# Mutational analysis of a nanobody designed against human alsin

Target sequence, from human alsin (ALS2): GYIASLHELATTERRFYSKLSDIKSQILRPLLSLENLGTTTTVQLLQEVASRFSKLCYLIGQHGASLSSFLHGVKEARSLVILKHSSLFLDSYTEYCTSITNFLVMGGFQLLAKPAIDFLNKNQELLQDLSEVNDENTQLMEILNTLFFLPIRRLHNYAKVLLKLATCFEVASPEYQKLQDSSSCYECLALHLGRK

Starting nanobody (VHH) sequence: QVQLVETGGGLVQPGGSLRLSCTASGFTFTYYAMNWVRQAPGKGLEWLSGITPSGGSTAYADSVKGRFTISRDNAKNTLYLQMNSLQPDDTAVYFCAKGGRYWDFFSSPDAFDIWGQGTQVTVSS

Here is the predicted structure of the unmutated complex.
Amino acid sequence: GYIASLHELATTERRFYSKLSDIKSQILRPLLSLENLGTTTTVQLLQEVASRFSKLCYLIGQHGASLSSFLHGVKEARSLVILKHSSLFLDSYTEYCTSITNFLVMGGFQLLAKPAIDFLNKNQELLQDLSEVNDENTQLMEILNTLFFLPIRRLHNYAKVLLKLATCFEVASPEYQKLQDSSSCYECLALHLGRK
Amino acid sequence: QVQLVETGGGLVQPGGSLRLSCTASGFTFTYYAMNWVRQAPGKGLEWLSGITPSGGSTAYADSVKGRFTISRDNAKNTLYLQMNSLQPDDTAVYFCAKGGRYWDFFSSPDAFDIWGQGTQVTVSS
Repeated sequence: GYIASLHELATTERRFYSKLSDIKSQILRPLLSLENLGTTTTVQLLQEVASRFSKLCYLIGQHGASLSSFLHGVKEARSLVILKHSSLFLDSYTEYCTSITNFLVMGGFQLLAKPAIDFLNKNQELLQDLSEVNDENTQLMEILNTLFFLPIRRLHNYAKVLLKLATCFEVASPEYQKLQDSSSCYECLALHLGRK
Repeated sequence: QVQLVETGGGLVQPGGSLRLSCTASGFTFTYYAMNWVRQAPGKGLEWLSGITPSGGSTAYADSVKGRFTISRDNAKNTLYLQMNSLQPDDTAVYFCAKGGRYWDFFSSPDAFDIWGQGTQVTVSS
């Protein structure tokens, strides 16, 4: 039902926030602390990815906290927390996806200097764990691509949960329409960014 | 030897404007994201705004969005905060703080390693 779907969203959002926080603290921050990362252009593109990743991580954390507060505080059942963040959230996802796409089109992680590649190789087990890649023979570059595309994969989950929530309302209701429209928005964004 | 020095604070009437400056020395300013943080009397630290190393992207807390503008002049190693439409609730000590090699947006102020000494802003009729 409605409350069960919200509880699932809250639980998975907190878990996703924790994963993004770990990626930021254990991979991005140490990587960008290295003296030699690559050319000026490569470093600037990676800095932009990290900045947009950090913004998205923050917003997801806020969203998770809002959902937890709602469920503990016995708020209105029709209060749609994910819709309250909708425009800012979608803009942040778009900005992040643009930044990672720009980085990858220019050559991405393959253009990093040796100290950066060495750091990533030393942390390959952590990277594989964070990315949830099941095949232990997966190459480092594929692991990295999977890892930094996790937020895009999450967009599909948001679209699915919004449709589940919509089924709790009458088709003619304003709540149903808002949830359906939002779900379509997330699904369209996910499909558009996934084609890159 | 690493140092951030804030200037430009003072007393201003409600609705007024102030421009804060923060001059950096002892590190390569252009490599790092920079932040403004304030602490009102008896309150905790409140992150206000951040700016990327290049100055290409900025962010603001909801409490100051639309009224405050962060900027940086990398040639002068200086960070700025233009504050408009000031209200008594803006009374605080204002600090600049050095971030990391990327803008770690909305991080807890605990995460910043180098801070200035602060400049007092008082908004009073």

The site was a mostly helical surface of alsin, which the starting nanobody met through its CDR3 loop. Residues are numbered sequentially along each chain shown, without antibody numbering conventions. Nanobody Arg101 and Tyr102 lay against alsin Leu32, while nanobody Asp104 paired with the positive charges of alsin Lys24 and Arg29. Further along the loop, Phe105 and Phe106 rested on alsin Lys55 and Tyr58, respectively. The loop's backbone formed hydrogen bonds with alsin Gln47, Ser51 and Ser54.

All structures and outcomes were computed rather than measured, with each effect judged by comparing predicted interfaces. Every mutant was made from, and compared with, the best variant up to that point, called the working design.

Mutant 1. Trp103→Asn, in CDR3, produced a large predicted loss and was discarded. Tryptophan had hydrogen-bonded to alsin Ser51 through its backbone, whereas the asparagine mutant could not be placed reliably on the target. Asparagine has the same backbone groups, so that bond alone did not explain the result. The bulky ring may have helped to shape the loop.

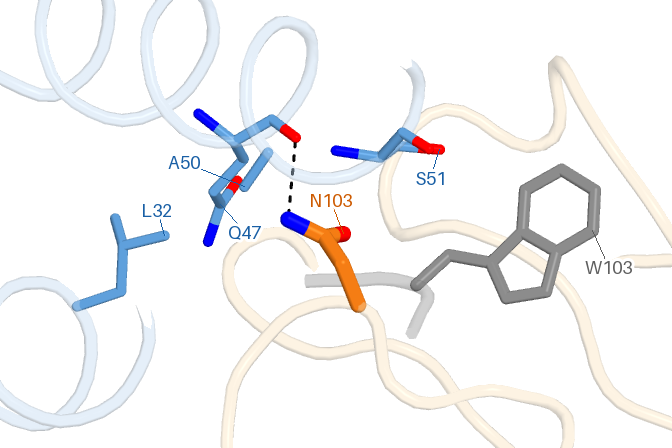
Trp103→Asn is shown near alsin Leu32, Gln47, Ala50 and Ser51, with the old side chain gray, the new one orange and target residues blue. Only one of the repeated predictions is pictured each time, with dashes for its possible hydrogen bonds; a bond that most other predictions lack is treated as absent in the text.

Mutant 2. With Phe105→Trp, also in CDR3, the modelled interface deteriorated sharply. Phenylalanine had rested against alsin Lys55 and made a backbone hydrogen bond to alsin Ser54. No credible complex emerged with tryptophan, whose fused rings were perhaps too large for that arrangement. The starting sequence remained the working design.

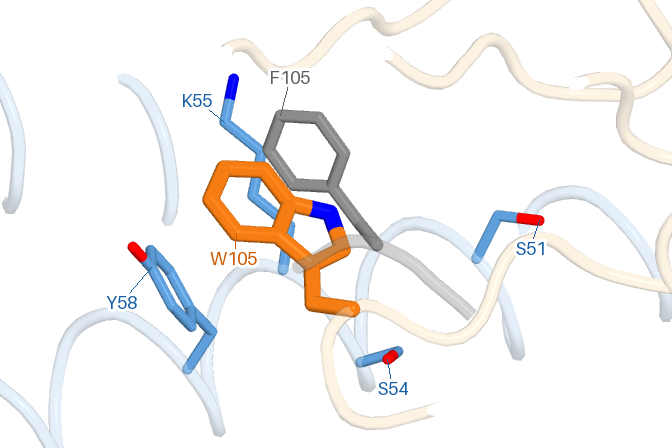
Phe105→Trp is shown with alsin Ser51, Ser54, Lys55 and Tyr58.

Mutant 3. Trp103→Phe gave a predicted gain and entered the working design. Both residues made the same backbone hydrogen bond to alsin Ser51, so no new contact at this position accounted for the difference. Phenylalanine may have kept the aromatic bulk that asparagine lacked while fitting the loop more easily than tryptophan.

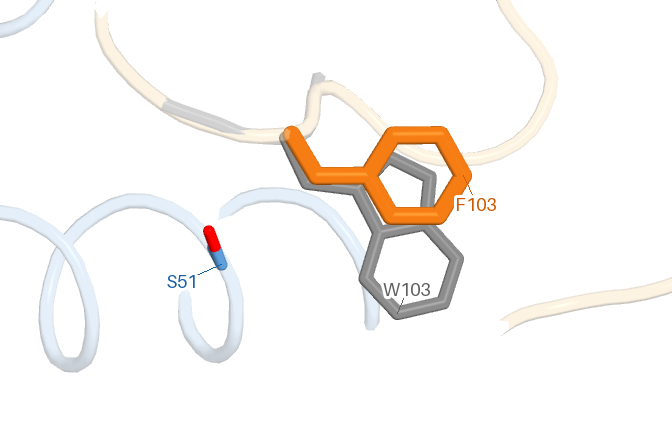
Trp103→Phe is shown beside alsin Ser51.

Mutant 4. Tyr102→Ile made a far poorer predicted binder and was not retained. This CDR3 tyrosine had spread across alsin Arg29, Leu32, Gln47 and Ala50; with isoleucine, the nanobody's position became uncertain. Isoleucine is hydrophobic, but its short, branched side chain probably could not cover the surface reached by a flat ring.

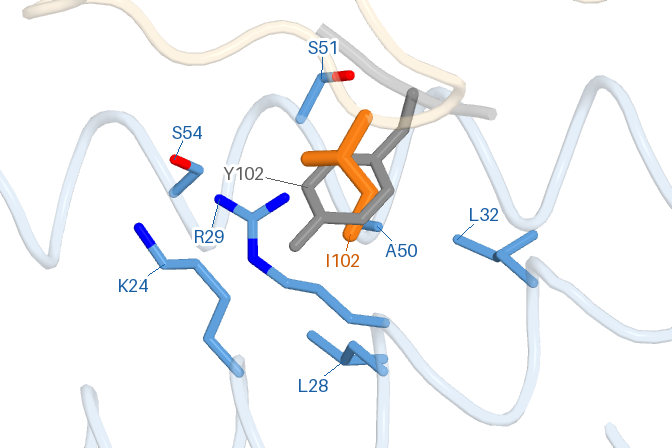
Tyr102→Ile appears among alsin Lys24, Leu28, Arg29, Leu32, Ala50, Ser51 and Ser54.

Mutant 5. Phe103→Tyr underperformed badly in silico, so phenylalanine stayed. The working design had a backbone hydrogen bond from this position to alsin Ser51, but the mutant had no dependable binding geometry. That contact did not explain why a single added hydroxyl mattered so much. Since tryptophan had been tolerated and asparagine had not, the position seemed to prefer a large, mainly nonpolar side chain.

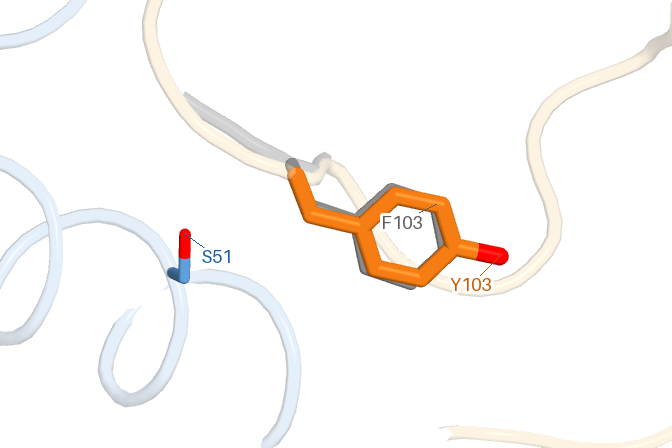
Phe103→Tyr is shown beside alsin Ser51.

Mutant 6. The Asp104→Gln mutant was predicted to bind much more weakly and was set aside. The CDR3 aspartate had formed salt bridges with alsin Lys24 and Arg29 and a hydrogen bond with alsin Ser54. After the mutation, no contacts could be assigned with confidence. Glutamine can form hydrogen bonds but is neutral and longer, suggesting that this basic patch favored a compact, negatively charged partner.

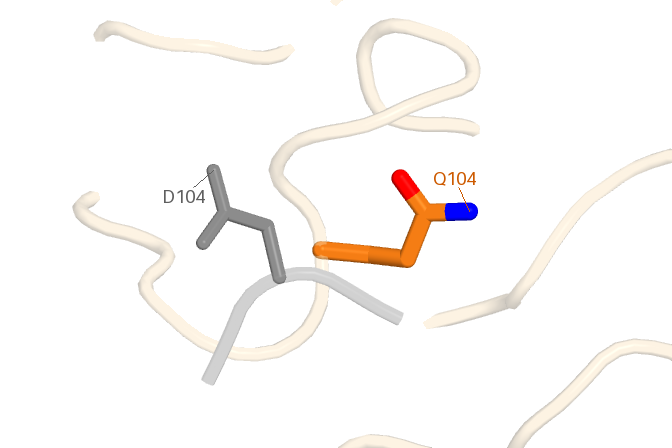
Asp104→Gln is shown with the old binder laid onto the new pose, where no alsin residue is close enough to be drawn.

Mutant 7. With Ala59→Tyr, in CDR2, the modelled interface improved greatly, and the mutation was carried forward. Alanine had made no consistent contact, whereas tyrosine reached alsin Lys55, whose long hydrocarbon stem offers a suitable surface for a ring. Nearby, nanobody Thr52 gained packing and a hydrogen bond with alsin Glu48, and nanobody Ser54 settled against alsin Gln44. In CDR3, Tyr102 lost its packing against alsin Gln47, as did Asp104 against alsin Lys24. The broader engagement of CDR2 apparently outweighed those losses.

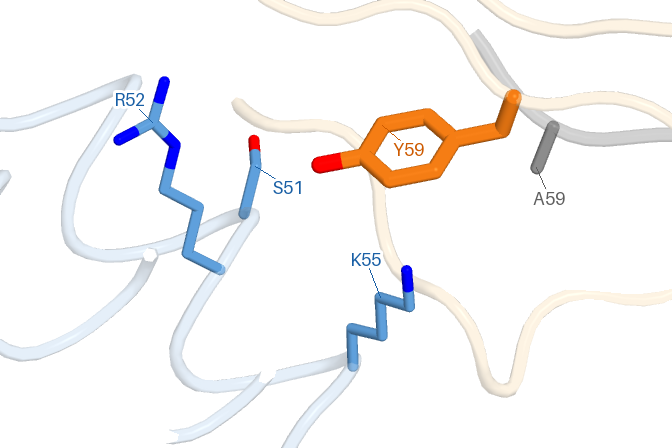
Ala59→Tyr is shown with alsin Ser51, Arg52 and Lys55.

Mutant 8. Ser57→Trp + Phe105→His brought a large predicted loss, and neither mutation was kept. Ser57, in CDR2, had hydrogen-bonded to alsin Glu48 and Arg52, while Phe105 had lain against alsin Ser54, Lys55 and Tyr58. The double mutant found no convincing fit. Tryptophan may have crowded a small polar site, or histidine may have been too polar to replace the phenyl ring, but the two effects could not be separated.

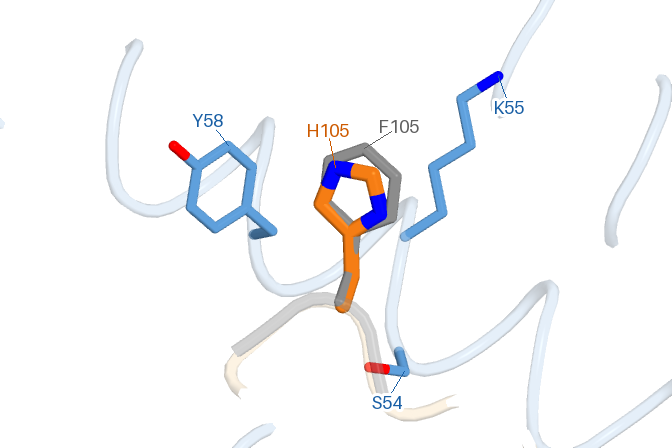
Phe105→His, one mutation of the pair, is shown with alsin Ser54, Lys55 and Tyr58.

Mutant 9. Tyr102→Thr yielded a much poorer predicted binder, leaving the working design unchanged. The tyrosine had covered alsin Arg29, Leu32 and Ala50, and without it the complex could not be modelled reliably. Threonine and isoleucine differ in polarity, but both are short and branch close to the backbone. Their similar outcomes pointed to a need for the reach and shape of tyrosine.

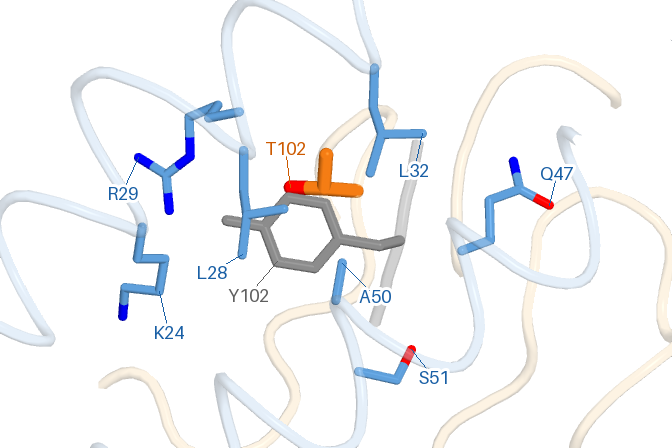
Tyr102→Thr appears among alsin Lys24, Leu28, Arg29, Leu32, Gln47, Ala50 and Ser51.

Mutant 10. Phe105→Tyr + Ser107→Asp, both in CDR3, outperformed the working design in silico and replaced it. Tyr105 preserved the backbone hydrogen bond to alsin Ser54 and the packing against alsin Ser54, Lys55 and Tyr58. Ser107 had lacked a regular partner, but Asp107 formed a salt bridge with alsin Arg29. Elsewhere, nanobody Ser57 gained a backbone hydrogen bond to alsin Glu48, and the packing lost in mutant 7 returned, although nanobody Arg101 gave up a hydrogen bond to the backbone of alsin Leu32. The added charge pair was a plausible source of the gain, but neither mutation was tested alone.

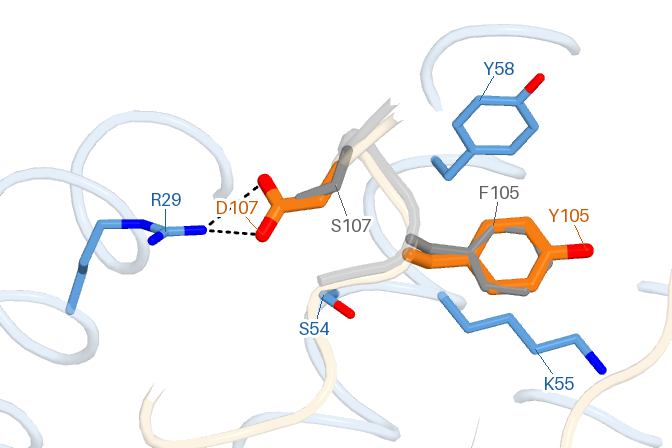
Phe105→Tyr + Ser107→Asp is shown with alsin Arg29, Ser54, Lys55 and Tyr58.

Mutant 11. After Tyr59→Lys + Asp107→Ser, the modelled interface deteriorated severely, and the pair was dropped. Tyr59 had rested on alsin Arg52 and Lys55, and Asp107 had paired with alsin Arg29; the mutant had no well-defined orientation on the target. Lysine may have been repelled by the two basic residues, while serine could not maintain the salt bridge. Earlier working designs had tolerated Ser107, which cast more suspicion on Lys59 without isolating its effect.

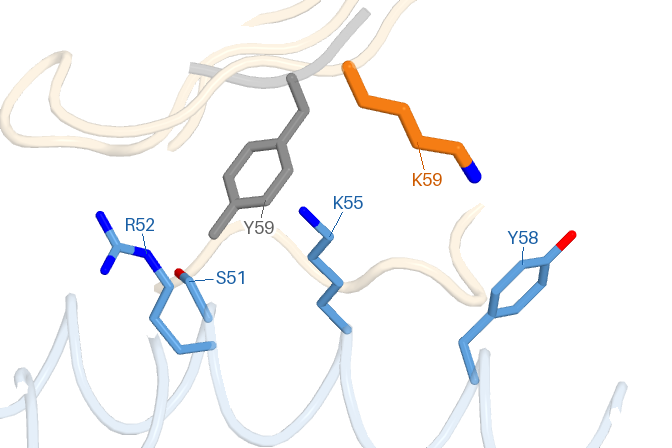
Tyr59→Lys, one mutation of the pair, is shown with alsin Ser51, Arg52, Lys55 and Tyr58.

Mutant 12. The Phe103→Ser mutant was predicted to bind far more weakly and was rejected. Phenylalanine's only consistent contact had been its backbone hydrogen bond to alsin Ser51, yet serine left the whole complex in doubt. As with asparagine, a small polar side chain probably gave the loop too little support.

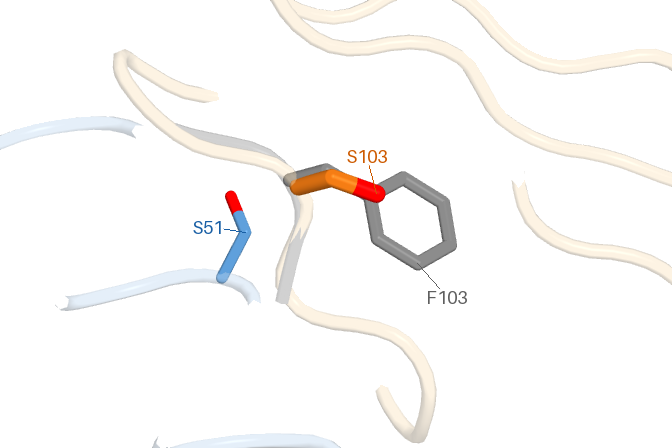
Phe103→Ser is shown beside alsin Ser51.

Mutant 13. Arg101→Tyr, in CDR3, caused a large predicted loss, so arginine was retained. It had lain against alsin Leu32, hydrogen-bonded to the backbone of Leu34 in an alsin loop, and used its own backbone to bond with alsin Gln47. The tyrosine mutant gave no trustworthy arrangement of the two proteins. A rigid ring presumably could not reproduce arginine's combination of a flexible stem and a tip rich in hydrogen-bond donors.

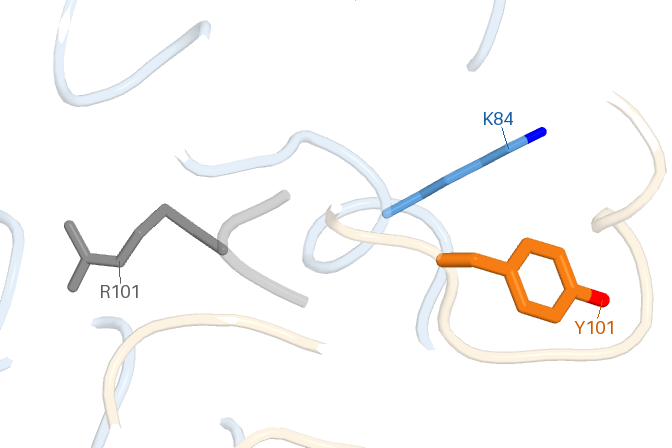
Arg101→Tyr is shown with alsin Lys84, with the old binder laid onto the new pose.

Mutant 14. Tyr31→Asn + Pro53→Thr, in CDR1 and CDR2 respectively, left predicted binding essentially unchanged and was not adopted. Tyr31 had made a backbone hydrogen bond to alsin Gln47, which Asn31 only grazed. Thr53 kept proline's packing against that glutamine and added a hydrogen bond. Elsewhere, nanobody Arg101 gained a salt bridge with alsin Glu35 but lost its packing against alsin Leu32, and nanobody Phe106 met alsin Ser54. Nanobody Ser57 lost its backbone bond to alsin Glu48, and nanobody Tyr102 lost contact with alsin Arg29. These exchanges appeared to cancel out.

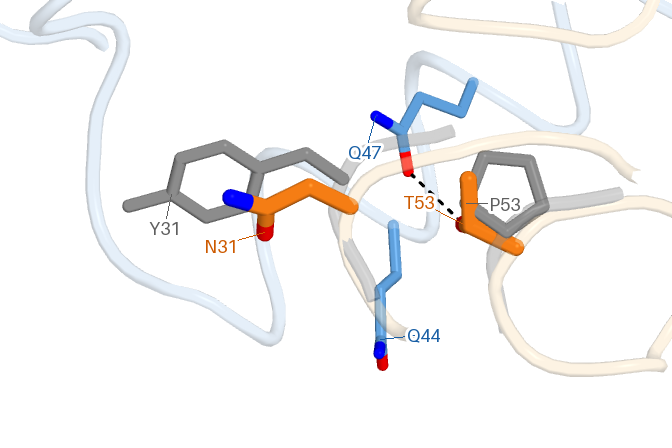
Tyr31→Asn + Pro53→Thr is shown with alsin Gln44 and Gln47.

The best design overall was mutant 10, a far better predicted binder than the starting nanobody, with a confidently modelled interface. Relative to the start, it carried Ala59→Tyr + Trp103→Phe + Phe105→Tyr + Ser107→Asp.

Final nanobody sequence: QVQLVETGGGLVQPGGSLRLSCTASGFTFTYYAMNWVRQAPGKGLEWLSGITPSGGSTYYADSVKGRFTISRDNAKNTLYLQMNSLQPDDTAVYFCAKGGRYFDYFDSPDAFDIWGQGTQVTVSS

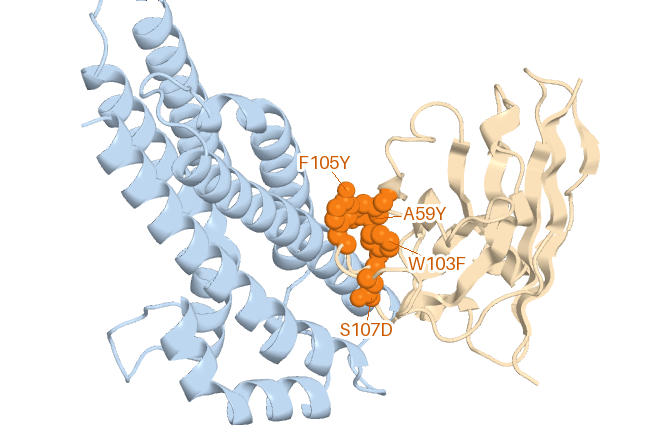
The final complex is shown with alsin pale blue, the nanobody pale orange and the side chains that differ from the start as orange spheres.

Against this target, the predictions favored a CDR3 that combined aromatic packing with negative charge. Arg101 supplied a long reach to alsin Leu32 and Leu34, and Tyr102 laid a broad ring over alsin Leu32 and Ala50. Position 103 did best with phenylalanine, possibly as a support for the loop. Phenylalanine or tyrosine at 105, together with Phe106, covered the surface around alsin Tyr58. Asp104 matched alsin Lys24 and Arg29, and Asp107 offered that arginine a second acidic partner. In CDR2, the predictions favored tyrosine at 59 against alsin Arg52 and Lys55, alongside small residues at 52, 54, 56 and 57 that hydrogen-bonded to alsin Glu48.

The predictions argued against tyrosine at nanobody position 101, short branched residues at 102, small polar residues or tyrosine at 103, a neutral amide at 104 and tryptophan at 105. Trp57, Lys59 and His105 were also suspect, although each was examined only alongside another mutation.